# Fitting a minibinder to a family 2 glycosyl transferase

A surface that mixes exposed hydrophobic side chains with charges and bare backbone sets a binder two tasks. It has to shield the greasy parts from water, and it has to offer a partner to the polar groups it buries along the way. Here that surface belongs to a glycosyl transferase family 2 protein from Micrococcaceae, and the binder is a three-helix protein of 63 residues.

Target sequence: MPPLSVVIPCKDDGPFLERCLQALHSQTMAPLEIIVVDNNSTDNTAEIAQTYGARVLHEHVPGIAAAASAGYDAARGDVIARCDADSIPPSDWLERINLRFEQEPDLALLSGPGVFYGTGRIRSRLAGIAYIQAYFVLMAGAMGHWPPFGSNCAFRRQDWEQARTRVNRLDTGVHDDVDLGFALDPTRRTAYDPSLKVGISARALAGGADARLRFKRAFHTLGIHWRQLPPWERWKVTLQARRERRRRPSSKR

Starting binder: DDDDEEEEDKMVKEIFKLMRKIMKAGEKPDPRDAKRLMELNFALLGGDGPEEFLKFFDDVLKQ

Co-folded model of the target and the binder:
């Protein structure tokens, strides 16, 4: 059973973090550790994390990319499970992640969707579902494998160690999960489990200027990585690796 | 074999064509394009149980 490190980057989200840590405290399988990366919070974020027995790291470089990377660097488990401060994992979240990585030794990354909580209207709920589906649809197409999702993913620490010099942790203009997806070795196997759902805050559904910023960050992140390895060439690499994993010894060399 | 690889290459070309079309549509992409893109992703990448997500698009298309 591979030991799990949970990593949660956090800035000024004490009340959300408390609910997230409550859900992690009641898991059917305990993690090796919970790492909360406090990214210059001015509220009680660090105090809440300490109260729930989390290992608190302080990252002074601003931005979620720096905070996330600091947490991954500090992880001691064989598998890193990532969520955000406003994530509400199901009680079997860590057990299901652990089982997948134990049963599938070639698996580098597992992602699952988010389900928005705190939406009272059907239209907002449908918009939330469409948003999560659009993320997975578009980013899988963009990178040629299933993408990490910052609210709900897990990956092997050894795969992080290979990717850690390729992420753009000082760039506040990237989406850290998309950036990680591109930085991971494209020959490694990724999986998407639509049944592994995590509750996420509906505050991400606020439109307007926030939506423009999210699009700007998406194009910025794609631009960085597509200039290094064009998307067509990346798909050739990922498909060749998949074919080699599926090849049967009895048919061909 | 070469035929399988040629078919997969065509599917990847279709992925990029659909991604471009969806991005150009802005706030109102055709859900049939998104459904097809998801089908292509699962066909090429594999995955566990795409049926739940694909049913969403079917329900939207019935409206």
């Amino acid at each position: 059973m591979p030991p799990l490190s949970v990593v949660i980057p956090c800035k000024d989200d004490g009340p959300f973090l408390e609910r997230c840590l409550q859900a992690l405290h009641s898991q059917t399988m305990a993690p090796l550790e919970i790492i909360v990366v406090d990214n210059n919070s001015t509220d009680n974020t660090a105090e809440i994390a300490q109260t729930y027995g989390a290992r608190v790291l302080h990252e002074h470089v601003p931005g979620i990319a720096a905070a996330a990377s600091a947490g991954y660097d500090a992880a001691r488990g064989d598998v890193i499970a990532r969520c955000d401060a406003d994530s509400i994992p199901p009680s079997d979240w860590l057990e299901r992640i652990n089982l997948r990585f134990e049963q599938e030794p070639d698996l580098a990354l597992l992602s699952g969707p988010g389900v928005f909580y705190g939406t009272g209207r059907i239209r907002s709920r449908l918009a939330g579902i469409a948003y999560i589906q659009a993320y997975f649809v578009l980013m899988a197409g963009a990178m040629g494998h299933w993408p990490p999702f910052g609210s709900n993913c897990a990956f092997r620490r050894q795969d992080w160690e290979q990717a850690r010099t390729r992420v753009n942790r000082l760039d506040t203009g990237v989406h850290d999960d998309v950036d990680l997806g591109f930085a991971l070795d494209p020959t490694r196997r990724t999986a998407y489990d639509p049944s592994l759902k995590v509750g996420i805050s509906a505050r991400a559904l606020a439109g307007g200027a926030d939506a423009r910023l999210r699009f700007k960050r998406a194009f910025h992140t794609l631009g960085i990585h597509w200039r290094q390895l064009p998307p067509w060439e990346r798909w050739k690499v990922t498909l060749q690796a998949r074919r080699e994993r599926r090849r049967r010894p009895s048919s061909k060399r | 074999d070469d035929d399988d690889e040629e078919e997969e290459d065509k599917m990847v070309k279709e992925i990029f064509k659909l991604m471009r079309k969806i991005m150009k549509a802005g706030e109102k992409p055709d859900p049939r394009d998104a459904k097809r893109l998801m089908e292509l992703n699962f066909a090429l990448l594999g995955g566990d149980g795409p049926e739940e997500f694909l049913k969403f698009f079917d329900d939207v298309l019935k409206q």

The structures and effects on binding described here are all computed predictions, and none has been measured.

At the start, binder helix 1 lies against target W232 and W235, helix 2 crosses V137 and W146, and helix 3 meets I129 and Q133. Throughout, residues numbered 63 or below are the binder's, and those numbered 100 or above are the target's. Each variant is compared with the reference, meaning the best design so far.

## M23I

When M23I is introduced into the reference, predicted binding holds steady. M23, on helix 1, rests against target F219, while the shorter, branched isoleucine finds no lasting partner. That contact therefore seems to contribute little. The reference keeps methionine.

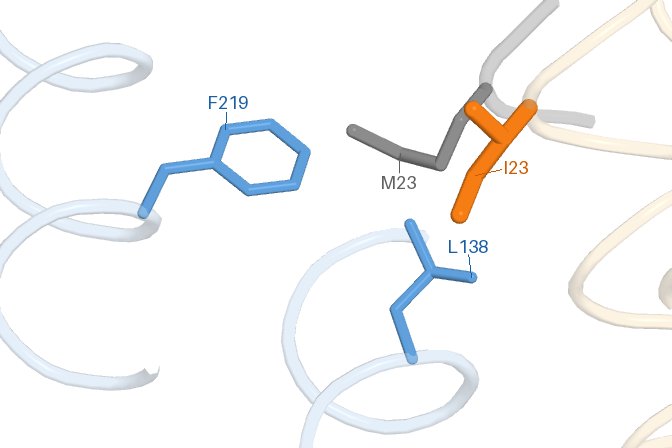
M23I near target L138 and F219, with the old side chain in gray, the new one in orange and target residues in blue. Each close-up shows one of several predicted models, with close polar atoms joined by dashes; the discussion ignores those that don't recur across predictions.

## D9M and N41D

Against the target, the D9M and N41D variant is predicted to perform better than the reference. On helix 1, D9 lies against target W232, and methionine keeps that contact while also reaching K236. A flexible, nonpolar chain plausibly suits a tryptophan ring better than a carboxylate does.

On helix 2, N41D gives up a hydrogen bond to the backbone of V137 and leans on W146 instead. Binder M23 also picks up F215. Neither change can take the credit alone, and both go into the new reference.

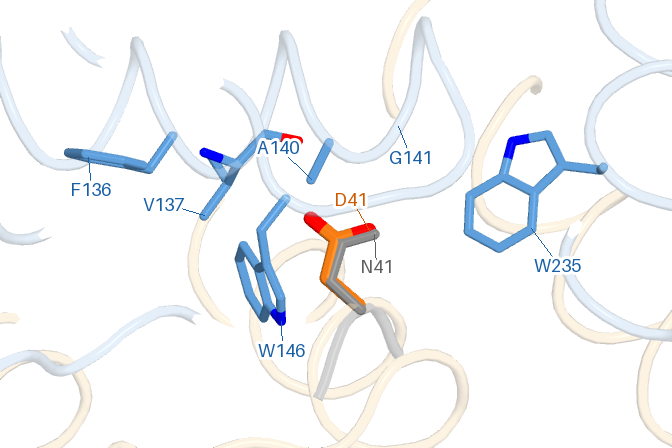
N41D among target V137, A140, G141 and W146.

## F42W and D48W

With F42W and D48W, predicted binding goes down sharply. In the reference, F42 on helix 2 sits against target W146 and Y192. D48, in the following loop, forms a salt bridge with R100, though it also lies near the like charge of D193.

The variant cannot be placed reliably on the target, so its contacts are unknown. Two bulky indole rings may crowd this region, and tryptophan cannot replace the salt bridge. Both changes are dropped.

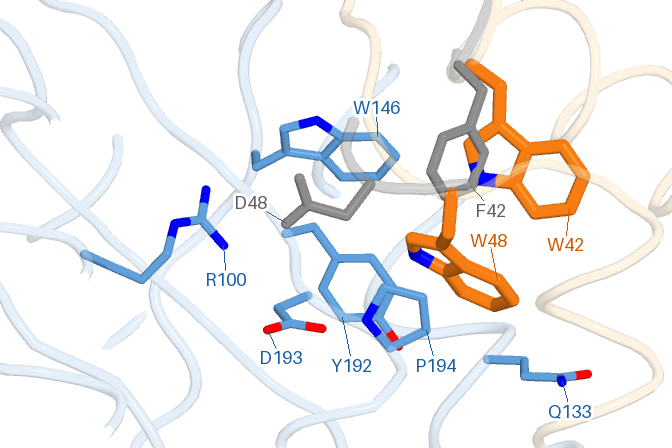
F42W and D48W, laid onto the earlier design's pose, near target R100, W146, Y192 and D193.

## F56Q

F56Q is predicted to leave the binder better able to bind the target. F56, on helix 3, touches target I129, A130 and Q133. Glutamine stays against I129 and forms a hydrogen bond with Q133.

Its neighbors adjust too. The backbone of F53 bonds to Q133, F57 reaches L126, and E52 trades its salt bridge with K197 for contact with P194. This is a lone change, so the gain belongs to it, perhaps because a side chain smaller than phenylalanine lets the helix settle more comfortably. Q56 joins the reference.

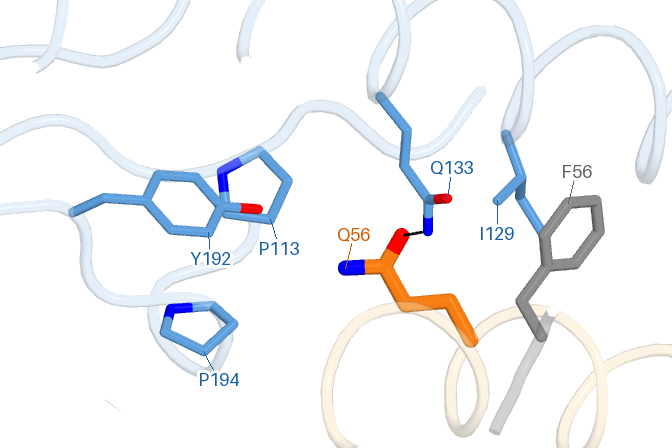
F56Q beside target I129 and Q133, with the old binder laid onto the new pose.

## V12I and F16T

As a result of V12I and F16T, predicted affinity is lost. Both positions are on helix 1, facing the target's tryptophans. Isoleucine keeps valine's contacts with W232 and W235 and adds L239. Threonine touches only W232, where F16 covers W226, P231 and W235.

The binder shifts, gaining contacts with L138, but M9 and K13 leave W232 and the backbone of L44 loses its hydrogen bond to R242. A small polar residue is probably a poor substitute for the ring, although the two changes cannot be separated. The reference stands.

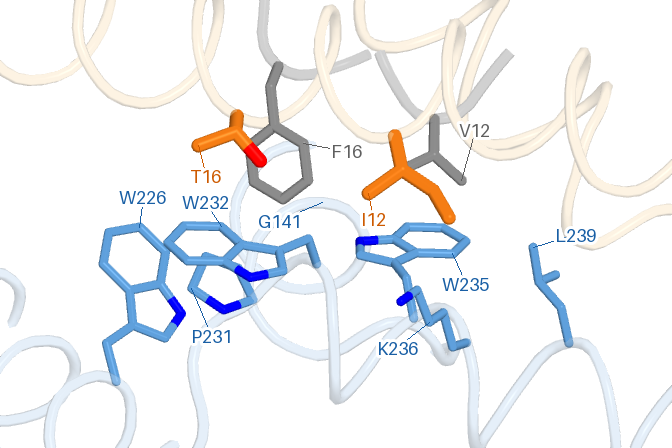
V12I and F16T facing target W226, P231, W232, W235 and L239.

## L37I and L45A

When L37I and L45A enter the reference, modelled binding declines steeply. On helix 2, L37 rests on target V137. L45 nestles among G144, H145, W146 and W235, with its backbone hydrogen-bonded to R242.

No trustworthy bound arrangement emerges for the variant. Alanine would leave most of the L45 pocket empty, a likely cause, though branching closer to the backbone at position 37 may also matter. Both leucines stay.

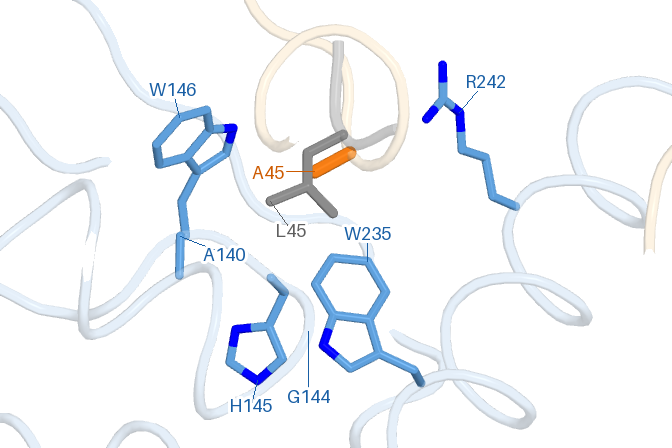
L45A amid target G144, H145, W146, W235 and R242.

## M38A and D41N

The M38A and D41N variant is expected to outperform the reference against the target. Both changes are on helix 2. M38 presses on target V137, which alanine only brushes. D41 makes just glancing contacts in the current reference, whereas the restored asparagine bonds to the backbone of V137 and lies against W146. Elsewhere, F16 gains W232 and F57 gains Q133.

An amide can donate a hydrogen bond to a backbone carbonyl, which a charged aspartate cannot. That may explain the gain, but so might the room freed at position 38. Both changes are carried forward.

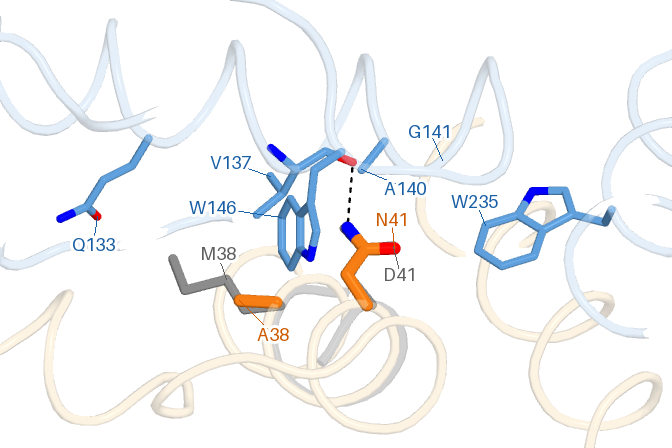
M38A and D41N near target V137, A140, G141 and W146.

## D1E and L45F

For D1E with L45F, computed binding goes down a long way. D1, at the binder's tip, only grazes target R247, and glutamate has no stable contact there. Phenylalanine at position 45 keeps leucine's pocket neighbors and adds A140, while I15 gains G141. However, F16 loses W232 and F42 loses Y192.

The ring may be too large to sit here without disturbing the packing elsewhere, so touching more residues need not mean fitting better. Neither change is kept.

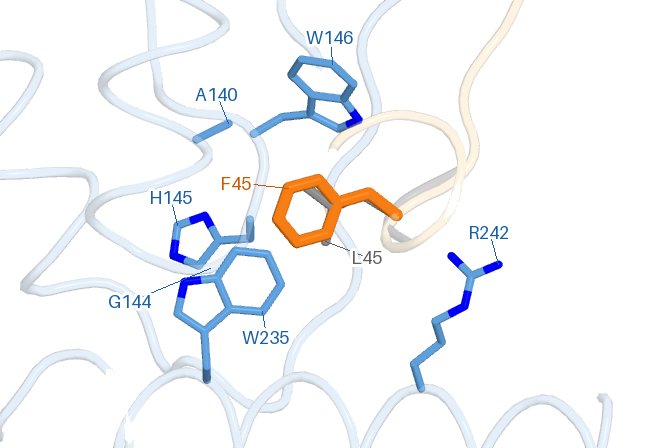
L45F among target A140, G144, H145, W146 and W235.

## M9L and V12F

M9L and V12F are predicted to leave the binder far less able to bind. On helix 1, leucine at position 9 holds on to target W232 but no longer reaches K236. Phenylalanine at position 12 adds P231 to valine's contacts with W232 and W235.

One turn along, F16 gains W226 but comes off both W232 and W235, and farther away F42 loses Y192. One reading is that the new ring competes with F16 for the same surface. The reference is unchanged.

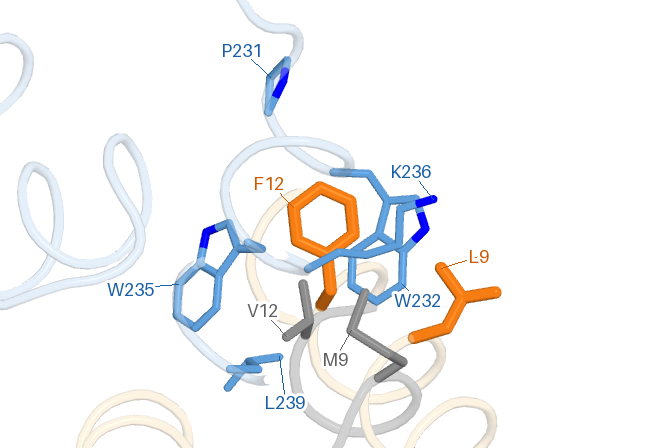
M9L and V12F against target P231, W232, W235 and K236.

## A38E and F57A

A38E and F57A together cost the binder predicted affinity. Glutamate on helix 2 makes fuller contact with target V137 than alanine does, but brings a charge to a nonpolar side chain. On helix 3, F57 spans L126, I129, A130 and Q133, while alanine merely skims the first two.

F53 also moves from V137 to I132, and Q56 loses its hydrogen bond to Q133. A looser helix 3 and an awkwardly placed charge could both contribute. The variant is set aside.

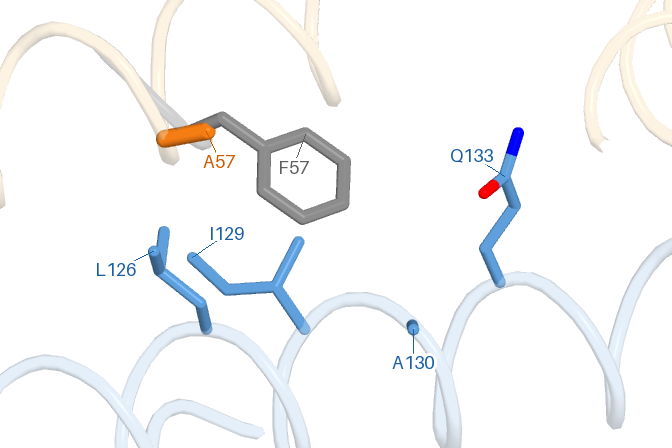
F57A opposite target L126, I129, A130 and Q133.

## M9K and R36K

When M9K and R36K are introduced, predicted binding declines. Lysine at position 9 still lies on target W232 but loses methionine's contact with K236, possibly because the two positive charges repel. Position 36, on helix 2, has no persistent target contact as either arginine or lysine, so the contacts cannot account for any share it has in the loss. The reference stays as it is.

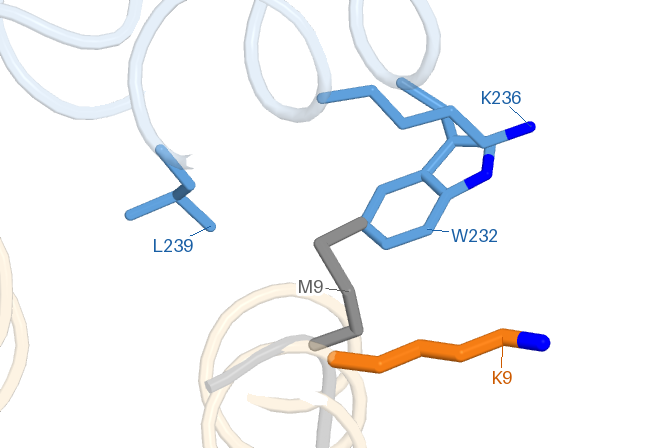
M9K near target W232, K236 and L239.

## R32K and A43F

Against the target, the R32K and A43F variant is modelled to perform on par with the reference. Both positions are on helix 2. Residue 32 has no steady partner before or after, and residue 43 only brushes target R242 in either form. Even a large ring seems to be tolerated where it hardly meets the target. Neither change is adopted.

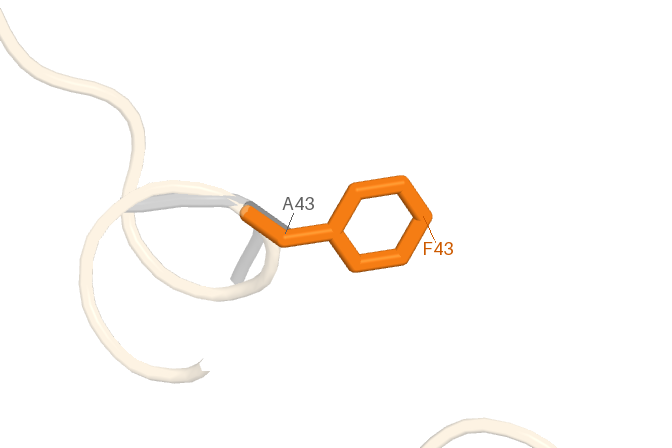
A43F, with no target residue close enough to be drawn.

## E5Y and F53Q

With E5Y and F53Q, expected binding goes down. On helix 1, tyrosine rests on target R243 just as glutamate does. On helix 3, F53 lies against Q133, V137 and Y192 and bonds to Q133 through its backbone.

Glutamine instead hydrogen-bonds to Y192 and touches P194, which binder E52 lets go. The new bond may not repay the lost cover over Q133 and V137, though E5Y is not ruled out. Both changes are left behind.

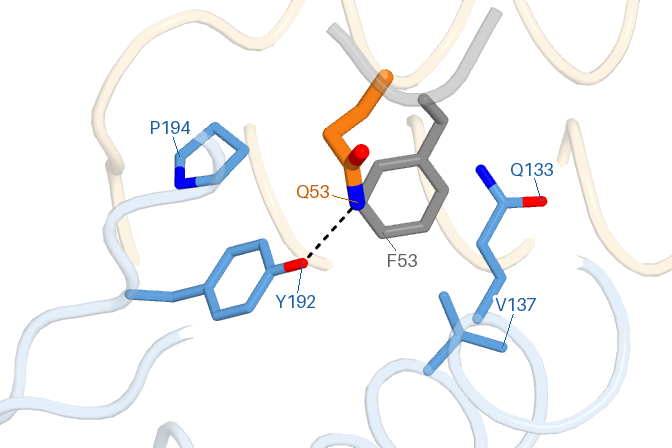
F53Q among target Q133, V137, Y192 and P194.

## M9K and Q56V

M9K and Q56V are predicted to make the binder better at binding the target. On helix 3, valine gives up glutamine's hydrogen bond but fits against target L126, I129, A130 and Q133. Lysine at position 9 loses K236 and scarcely meets W232. Elsewhere, D59 gains L126 and I15 gains G141, while F42 loses Y192 and E52 loses P194.

Since M9K thins its own contacts and also appears in a weaker variant, the compact, nonpolar valine is the likelier source of the gain, but it is never tested alone. Both changes enter the reference.

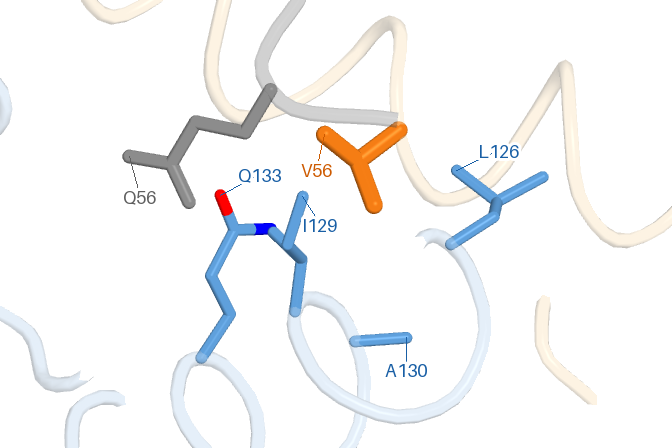
Q56V against target L126, I129, A130 and Q133, with the old binder laid onto the new pose.

## A38L and L44Y

As a result of A38L and L44Y, a great deal of predicted affinity is lost. On helix 2, A38 sits lightly beside target V137, while L44 lies against W235 and L239 with its backbone bonded to R242.

The variant's position on the target is too uncertain to read contacts from. Both changes add bulk, so crowding at either site is plausible, and tyrosine also brings a hydroxyl to a hydrophobic patch. The reference keeps A38 and L44.

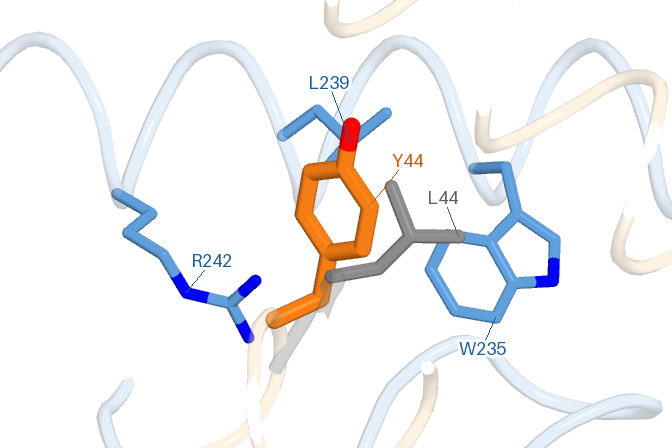
L44Y beside target W235, L239 and R242.

## L45Y and F53Q

Once L45Y and F53Q are introduced, computed binding falls steeply. The changes replace both the leucine between target W146 and W235 and the ring covering Q133, V137 and Y192. No dependable complex is predicted, so there are no new contacts to compare. The loss is consistent with the earlier variants containing L45F or F53Q, and both changes may contribute. Neither is retained.

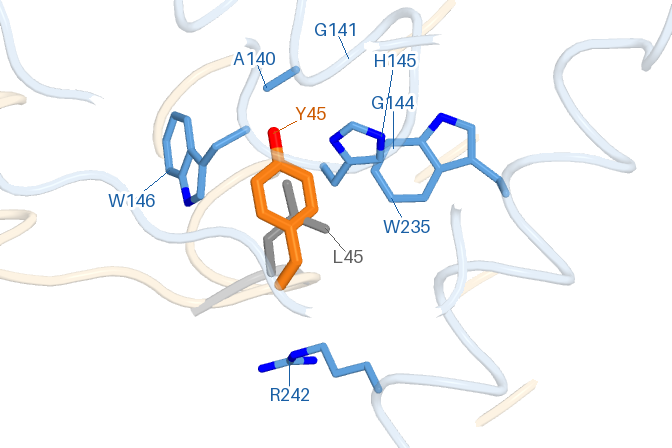
L45Y among target G144, H145, W146, W235 and R242.

## N41H and L45R

Against the target, the N41H and L45R variant is predicted to perform worse than the reference. On helix 2, histidine preserves asparagine's bond to the backbone of target V137, adds another to G141, and touches A140 and W235. Arginine bonds to the backbone of G144 and keeps most of leucine's contacts, but loses W146.

Binder G46 also loses its backbone bond to W146, and I15 leaves G141, although E52 regains its salt bridge with K197. Placing a charge in this pocket and releasing W146 may cost more than the new bonds return. The reference holds.

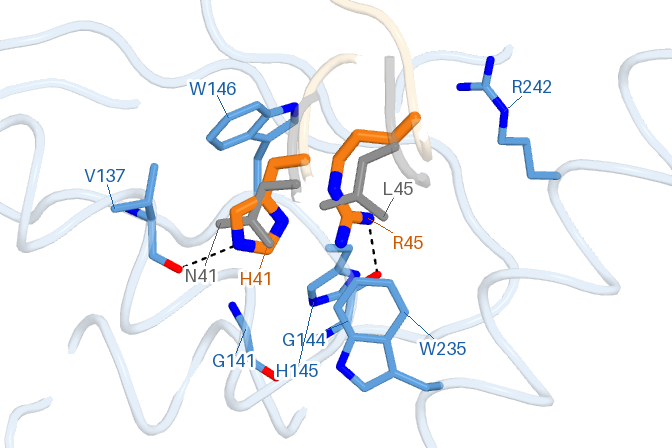
N41H and L45R near target V137, G141, G144, W146 and W235.

## The design as a whole

The best design overall is the variant made with M9K and Q56V. It differs from the start by D9K, M38A and F56V, with position 41 back at asparagine. Its predicted binding is far better than that of the starting binder, and its interface is modelled with confidence.

Final sequence: DDDDEEEEKKMVKEIFKLMRKIMKAGEKPDPRDAKRLAELNFALLGGDGPEEFLKVFDDVLKQ

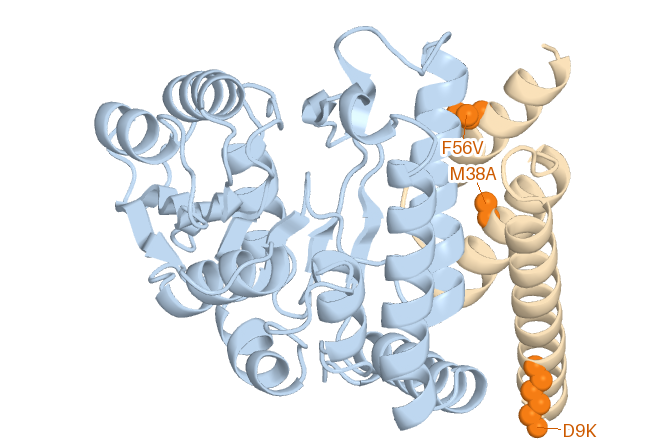
The whole final complex, with the target in pale blue, the binder in pale orange and the side chains that differ from the start as orange spheres.

## What this target wants from a binder

The predictions favor hydrophobic side chains of closely matched size, supported by hydrogen bonds involving backbone. On helix 2, that means leucine at position 44 against target W235 and L239, and leucine at 45 among G144, H145, W146 and W235, both with backbone bonds to R242. Every variant replacing L45 fares worse, whether the substitute is small, aromatic or charged, though each carries a second change. Asparagine at 41, bonded to the backbone of V137, does well alongside a small residue at 38. F42 and the backbone of G46 engage W146, and D48 pairs with R100.

On helix 1, the favored arrangement is a small valine at 12 beside an aromatic F16, together covering target P231, W232 and W235, with E8 forming a salt bridge to R243. The evidence at position 9 is mixed, so its lysine should not be read as a preference. On helix 3, the predictions favor phenylalanines at 53 and 57 around a compact residue at 56, with valine in the best design.

The changes tried at positions 23, 32 and 43 make little predicted difference. The main things to avoid appear to be extra bulk at 12, 42, 44, 45 and 48, and removal of the rings at 16, 53 and 57, bearing in mind that these lessons all come from paired changes.